The target is the MD-2-related lipid-recognition domain-containing protein from Entelegynae.

Target sequence: MIPTTSFLFLVVAAFSLAEAKKIEVLPCINNGGDVISVHVEPCDKEPCEIPKGTSAVISVKCISNVDAQKLRLSVWADLAGVELPYPGMKRDACKGKNITCPITKGQEINYVQNFEVRKFFPNVETKARFNLKTNDNQDKVVCCFRAPVKVVSAPDVKK

Starting minibinder sequence: DEELDEPFIEMFEKAIKAAERGEVSKEDLKELLIALMRLAEAPDAGKEERRRLFLELKEAASKVLDSKELRRLMKDFRYLIFN

Structure prediction before any mutation:
Amino acid sequence: MIPTTSFLFLVVAAFSLAEAKKIEVLPCINNGGDVISVHVEPCDKEPCEIPKGTSAVISVKCISNVDAQKLRLSVWADLAGVELPYPGMKRDACKGKNITCPITKGQEINYVQNFEVRKFFPNVETKARFNLKTNDNQDKVVCCFRAPVKVVSAPDVKK
Amino acid sequence: DEELDEPFIEMFEKAIKAAERGEVSKEDLKELLIALMRLAEAPDAGKEERRRLFLELKEAASKVLDSKELRRLMKDFRYLIFN
């Protein structure tokens, strides 16, 4: 009885370590819109440690203060005071991100972005800036935030 | 593969450390990091495109790294890119 119960609790606890975590984010310098919440999976503690060569899922809830027919998402990483575009993401936010375009002023937006940390990146603590904007000539911010993250070495896969 | 990633990681780390020590301008750092990312993102690029990206990396890195480090790292990159 006791060994069986203990094994079950340990197994359940191990699986729970992979759950999404609501994180505290920083504002963008000029305008961030109304960001309600940001969740990162996997994330055990803040700043979220993301092993290079693995992916994380970012779920964002915000309220739009503008109307837009089309949206684009860009992600930027800060390295030693230089902000670089994060590669390999499709910018069209109306496809594959759980957003139905068009959007209207006052609408709650819940978007999802899968995001791979490439193996060629150094281990670094950085702030990833997620900038959702209208994809038109007005180029207005819908919501923007900076997420502190820590890039760590990949799990030992040689074993 | 890990062997393919090591020269990229090393160059990233050296460039960031040089910038933290005030030895390189933000503009030169940005140019180098962009060139490095472009090369890392082009494993399936054609031979001519890889050659262009390699030369761009070499030029950008010459503004950030000393000549000894540059020669060593670019030898590793040449081997990886053209073999």
């Amino acid at each position: 009885m006791i060994p069986t119960t203990s094994f079950l609790f340990l197994v359940v606890a191990a699986f729970s370590l992979a759950e999404a975590k609501k994180i505290e984010v920083l504002p963008c310098i000029n305008n961030g819109g109304d960001v309600i919440s940001v969740h990162v999976e996997p994330c055990d503690k803040e700043p979220c440690e993301i092993p290079k060569g693995t992916s994380a899922v970012i779920s964002v809830k915000c309220i739009s203060n503008v109307d837009a027919q089309k949206l684009r998402l860009s992600v930027w990483a800060d390295l030693a005071g230089v902000e670089l575009p994060y590669p390999g993401m499709k910018r069209d936010a109306c496809k594959g991100k759980n957003i139905t375009c068009p959007i209207t002023k006052g609408q709650e937006i819940n978007y999802v972005q899968n995001f791979e940390v490439r193996k060629f990146f150094p281990n670094v603590e950085t702030k990833a800036r997620f900038n959702l904007k209208t994809n038109d000539n007005q180029d207005k911010v819908v919501c923007c935030f900076r997420a502190p993250v820590k890039v760590v070495s990949a799990p030992d896969v040689k074993k | 593969d890990e062997e393919l990633d090591e020269p990229f990681i090393e160059m990233f780390e050296k460039a960031i450390k040089a910038a933290e020590r005030g030895e390189v301008s933000k503009e030169d750092l940005k140019e180098l990091l962009i060139a490095l990312m472009r090369l890392a993102e082009a494993p399936d690029a054609g031979k001519e495109e890889r050659r262009r990206l390699f030369l761009e990396l070499k030029e950008a890195a010459s503004k950030v790294l000393d000549s000894k480090e540059l020669r060593r790292l670019m030898k590793d990159f040449r081997y990886l890119i053209f073999n």

All structures and binding outcomes described here are computed predictions, not measurements.

Trial 1 makes two mutations in the binder, F12T in helix 1 and M37E in helix 2. F12 rests against the target's F120 and P122, and M37 against the target's L84 and P87. The pair renders the binder neither more nor less potent in predicted binding, so the starting design stays. The pose changes, however: T12 meets target P87 and F120, while E37 contacts target P85 and forms a salt bridge with target R91. The new charge pairing may offset lost hydrophobic contact.

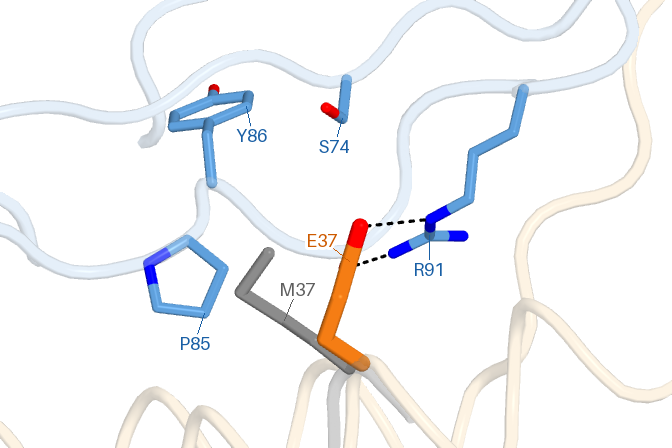
M37E near target S74, P85, Y86 and R91, with the old binder laid onto the new pose (old side chain gray, new one orange, target residues blue). Here and below, any dashes link polar atoms that lie close in one sampled model; the text goes by what most predictions agree on, which may be fewer bonds.

Trial 2 introduces I9P early in helix 1, where the isoleucine lies against target F120. Once I9P is made, the predicted interaction is greatly strengthened, and this becomes the best design so far. P9 keeps the F120 contact, while binder E13 now reaches target P122 and binder I16 reaches target L79. Proline is often tolerated in a helix's first turn, and here it may settle the helix so that more of its face meets the target.

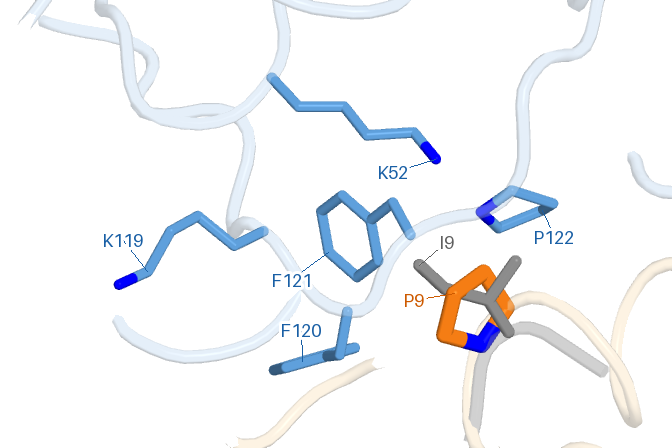
I9P with target K52, K119, F120, F121 and P122.

Trial 3 combines E3G and E13L. E3, in the binder's opening loop, has no lasting target contact, while E13 in helix 1 touches target P122 and hydrogen-bonds to the backbone of target N123. Predicted binding with these mutations stays about level, and neither is kept. G3 also goes without a partner, and L13 retains P122 but loses the hydrogen bond. That bond may contribute little, or leucine's nonpolar surface may make up for it.

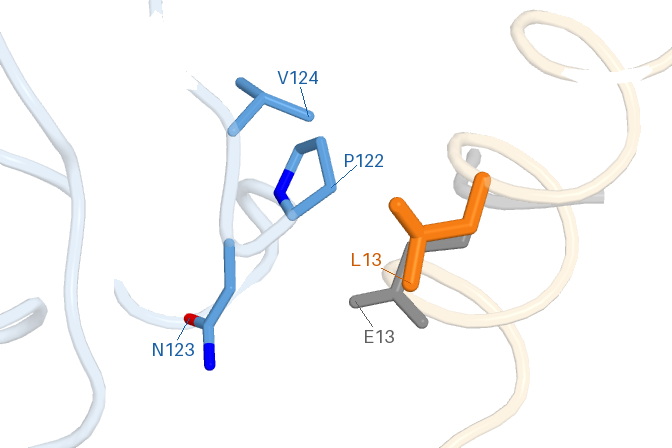
E13L beside target P122, N123 and V124.

Trial 4 places tyrosines in helix 1 with F8Y and E13Y. F8 leans on target F120, and E13 engages target P122 and N123. The variant is predicted to be a worse binder than the best design so far and is set aside. Y8 still meets F120, but Y13 only grazes target P122, N123 and V124. A large ring may sit poorly on this loop, although the added hydroxyl at binder position 8 could also be responsible.

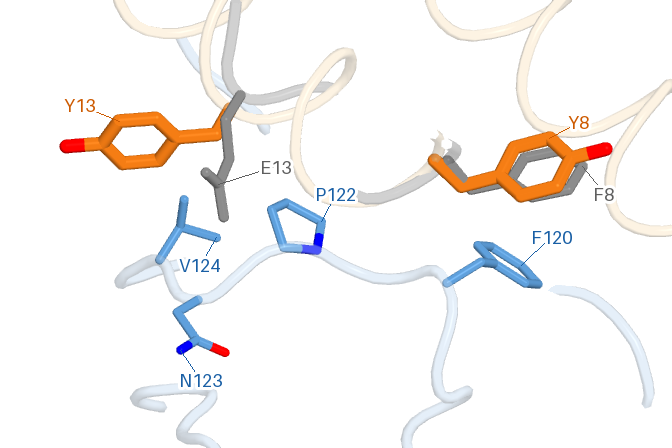
E13Y and F8Y with target F120, P122, N123 and V124.

Trial 5 tests E2W in the opening loop, where the glutamate just brushes target K119. With E2W engineered in, the target is expected to find the binder a tighter partner, and the mutation is carried forward with I9P. W2 itself makes no stable contact, but binder D1 gains a salt bridge with target R118. The benefit therefore seems indirect, perhaps arising from a rearranged loop.

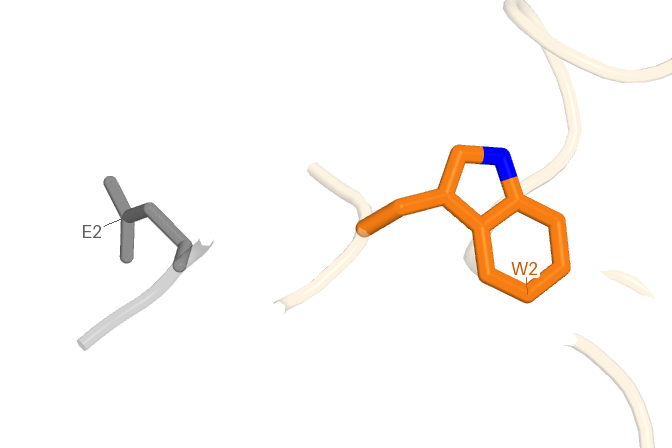
E2W, with the old binder laid onto the new pose and no target residue near enough to draw.

Trial 6 makes I16E in helix 1, replacing a side chain that contacts target L79 and P122. I16E renders the binder far less potent in the prediction and is discarded. The variant cannot be placed reliably on the target, so there are no new contacts to read. A likely reason is that a carboxylate must shed water to sit against leucine and proline, which offer no positive charge in return.

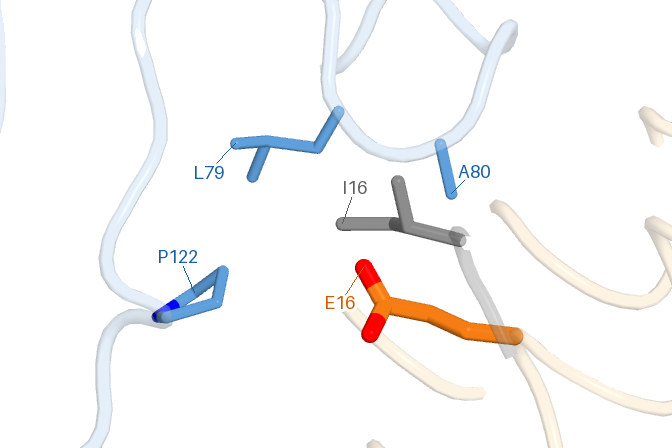
I16E with target L79, A80 and P122.

Trial 7 introduces A40W in helix 2, where the alanine sits against target F120. Once A40W is made, the modelled interaction is severely undermined, so alanine stays. W40 contacts target R118 and F120, but the salt bridge from binder D1 to R118 disappears. Binder M37 trades target F120 for L84, and binder F12 gains F120. The bulky indole probably crowds a close-fitting spot and displaces its neighbours, so touching more of the target need not help.

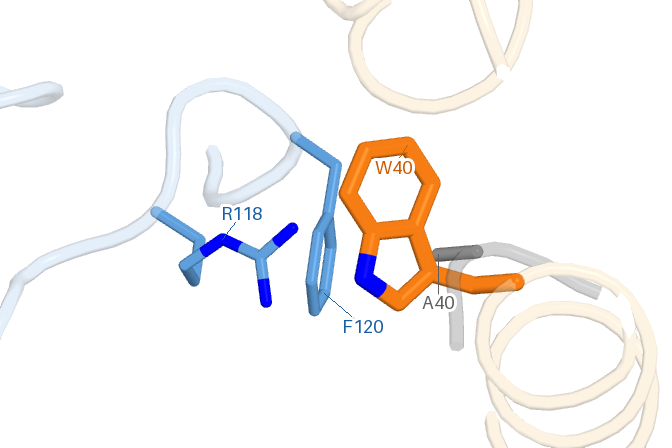
A40W beside target R118 and F120.

Trial 8 makes L29N in helix 2, at a leucine that presses on target V82. Computed binding goes down sharply, and the mutation is dropped. N29 only skims V82, and binder K26 loses that residue as well. Binder E13 gives up its hydrogen bond to target N123, although binder F12 picks up target L79. The polar amide seems unable to cover the valine as leucine does, letting the interface shift.

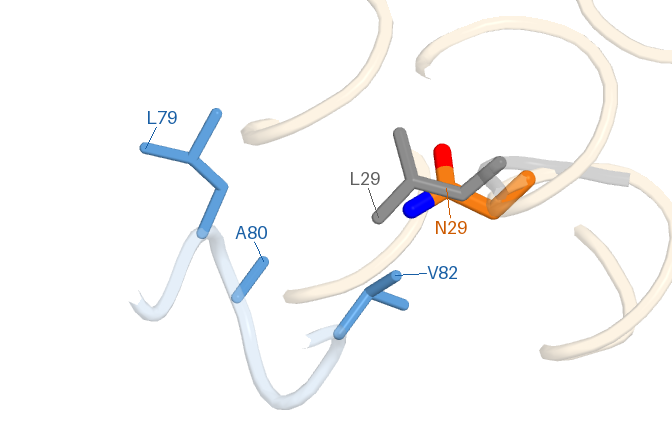
L29N with target L79, A80 and V82.

Trial 9 pairs D5N in the opening loop with A40G in helix 2. D5 lightly touches target K119 and F120, and A40 rests on F120. This variant is predicted to be a better binder than the best design so far, and both mutations join I9P and E2W. N5 has no persistent contact and G40 hardly reaches F120, but binder F12 and E41 both gain contact with that ring. Removing the methyl group may let it settle closer, which would agree with A40W, though neither mutation is tested alone.

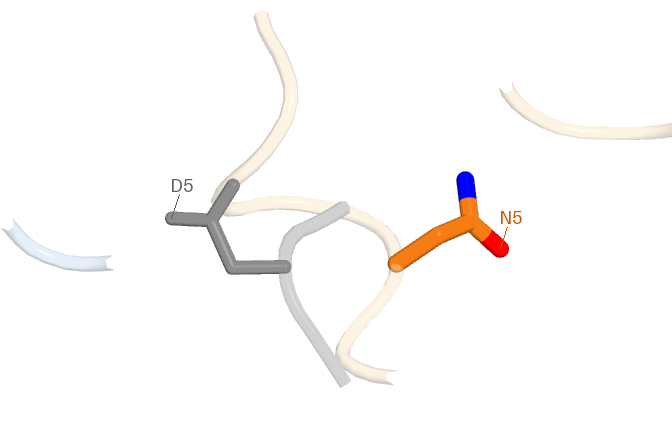
D5N, with the old binder laid onto the new pose and no target residue within drawing range.

Trial 10 tests L33F in the middle of helix 2, where the leucine nestles against target L79 and L84. If L33F is built in, the target is expected to find the binder a much looser partner, so leucine remains. No dependable pose emerges. Both side chains are hydrophobic, so shape is the likely problem: a rigid, flat ring may not fit where a branched leucine does.

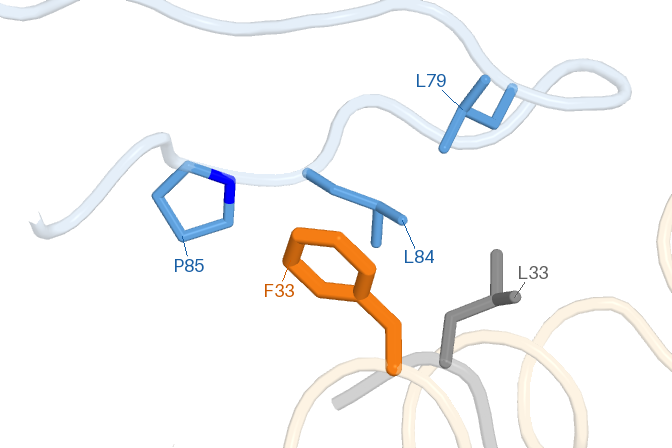
L33F with target L79, L84 and P85.

Trial 11 combines L33F with E41M, also in helix 2. L33 contacts target L79 and L84, while E41 lies along target P87 and F120 and forms a salt bridge with target R118. The pair renders the binder far less potent in predicted binding and is rejected. Again the pose is uncertain. Methionine cannot form the salt bridge, but L33F already does comparable harm alone, so the effect of E41M is unknown.

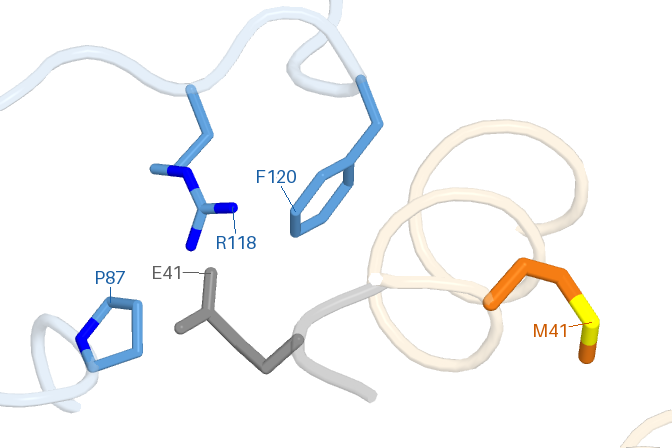
E41M near target P87, R118 and F120, with the variant laid onto the earlier design's pose.

Trial 12 joins L33F to M37I, one helical turn away. L33 meets target L79 and L84, and M37 now reaches target P87, F120 and F121. Once both are changed, the predicted interaction is greatly weakened, and neither mutation is kept. The variant has no trustworthy placement. Isoleucine evidently does not compensate for the phenylalanine, and its own effect cannot be separated out.

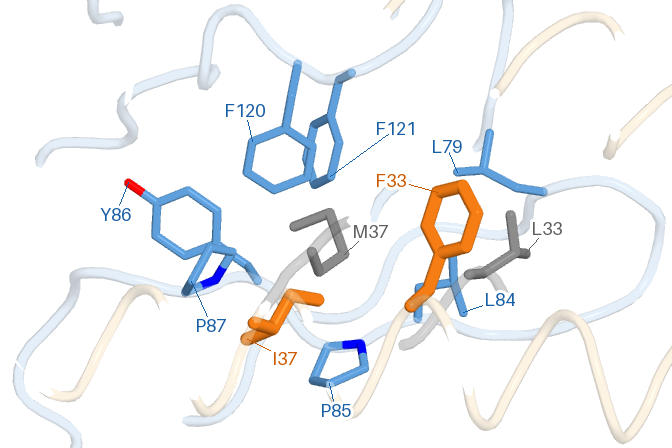
M37I and L33F with target L79, L84, P87, F120 and F121.

Trial 13 makes E13D in helix 1, shortening a glutamate that by now has no regular contact with the target. Predicted binding goes down, and glutamate is retained. D13 has no regular contact either, so the contacts do not explain the result. One possibility is that aspartate supports a helix less well than glutamate or the previously tolerated leucine.

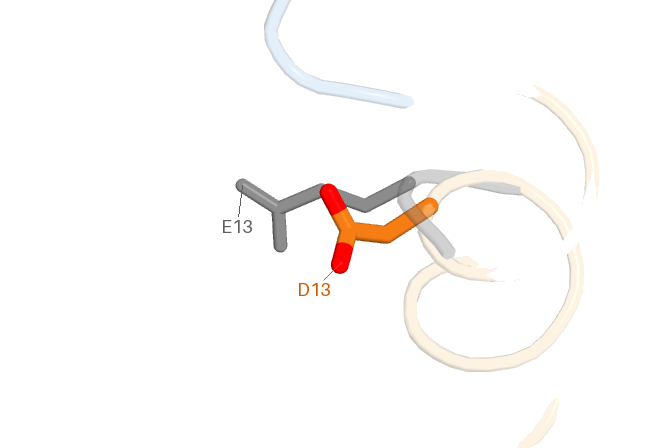
E13D, with no target residue close enough to draw.

Trial 14 introduces F12R in helix 1, where the ring lies against target F120 and P122. The variant is predicted to be a far worse binder than the best design so far and is not adopted. No reliable pose is found, plausibly because a long, charged side chain suits this nonpolar patch poorly. Threonine was tolerated here in trial 1, but only alongside M37E and in a different pose.

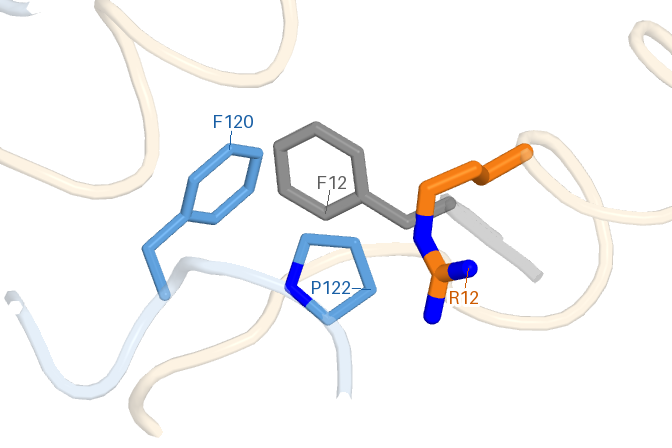
F12R beside target F120 and P122.

Trial 15 reverses a charge in helix 2 with E27K, at a glutamate with no sustained target contact. With E27K in place, the target is expected to find the binder an essentially unchanged partner, and the best design so far stands. K27 does not engage the target either, which probably explains why its charge matters little.

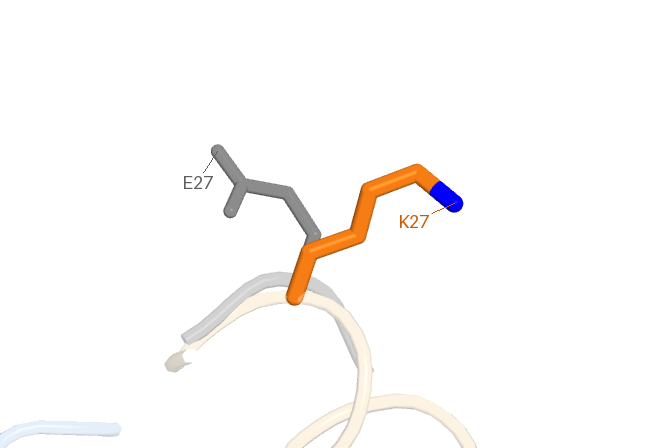
E27K, with no target residue near enough to show.

The overall best design comes from trial 9 and carries E2W, D5N, I9P and A40G. It is predicted to bind far better than the starting design, and its interface is modelled with confidence.

Final sequence: DWELNEPFPEMFEKAIKAAERGEVSKEDLKELLIALMRLGEAPDAGKEERRRLFLELKEAASKVLDSKELRRLMKDFRYLIFN

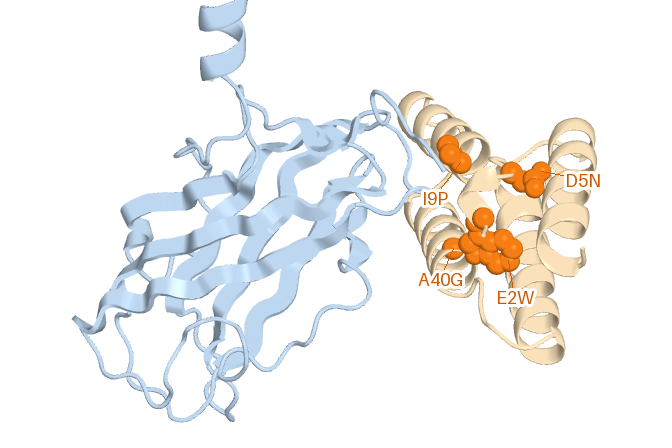
The whole final complex, with the target pale blue, the binder pale orange and side chains that differ from the start as orange spheres.

The predictions favor a binder that covers two largely nonpolar patches on this target. At the strand residues L79, V82 and L84, they favor aliphatic side chains, namely binder I16, L29 and L33, with binder K26 and K30 also lying against V82. At the target's loop residues P87 and F120 to P122, the interface rests on the binder's aromatic F8 and F12 and flexible M37, while binder E41 adds a salt bridge to target R118. Proline at binder position 9, tryptophan at 2, and glycine at 40 together with asparagine at 5 are also favored, apparently because they help other residues make contact.

The predictions argue against charge at binder positions 12 and 16, a polar side chain at 29, aspartate at 13, and large rings at 33 or 40. They favor hydrophobic side chains that match the target's shape and leave room for its F120.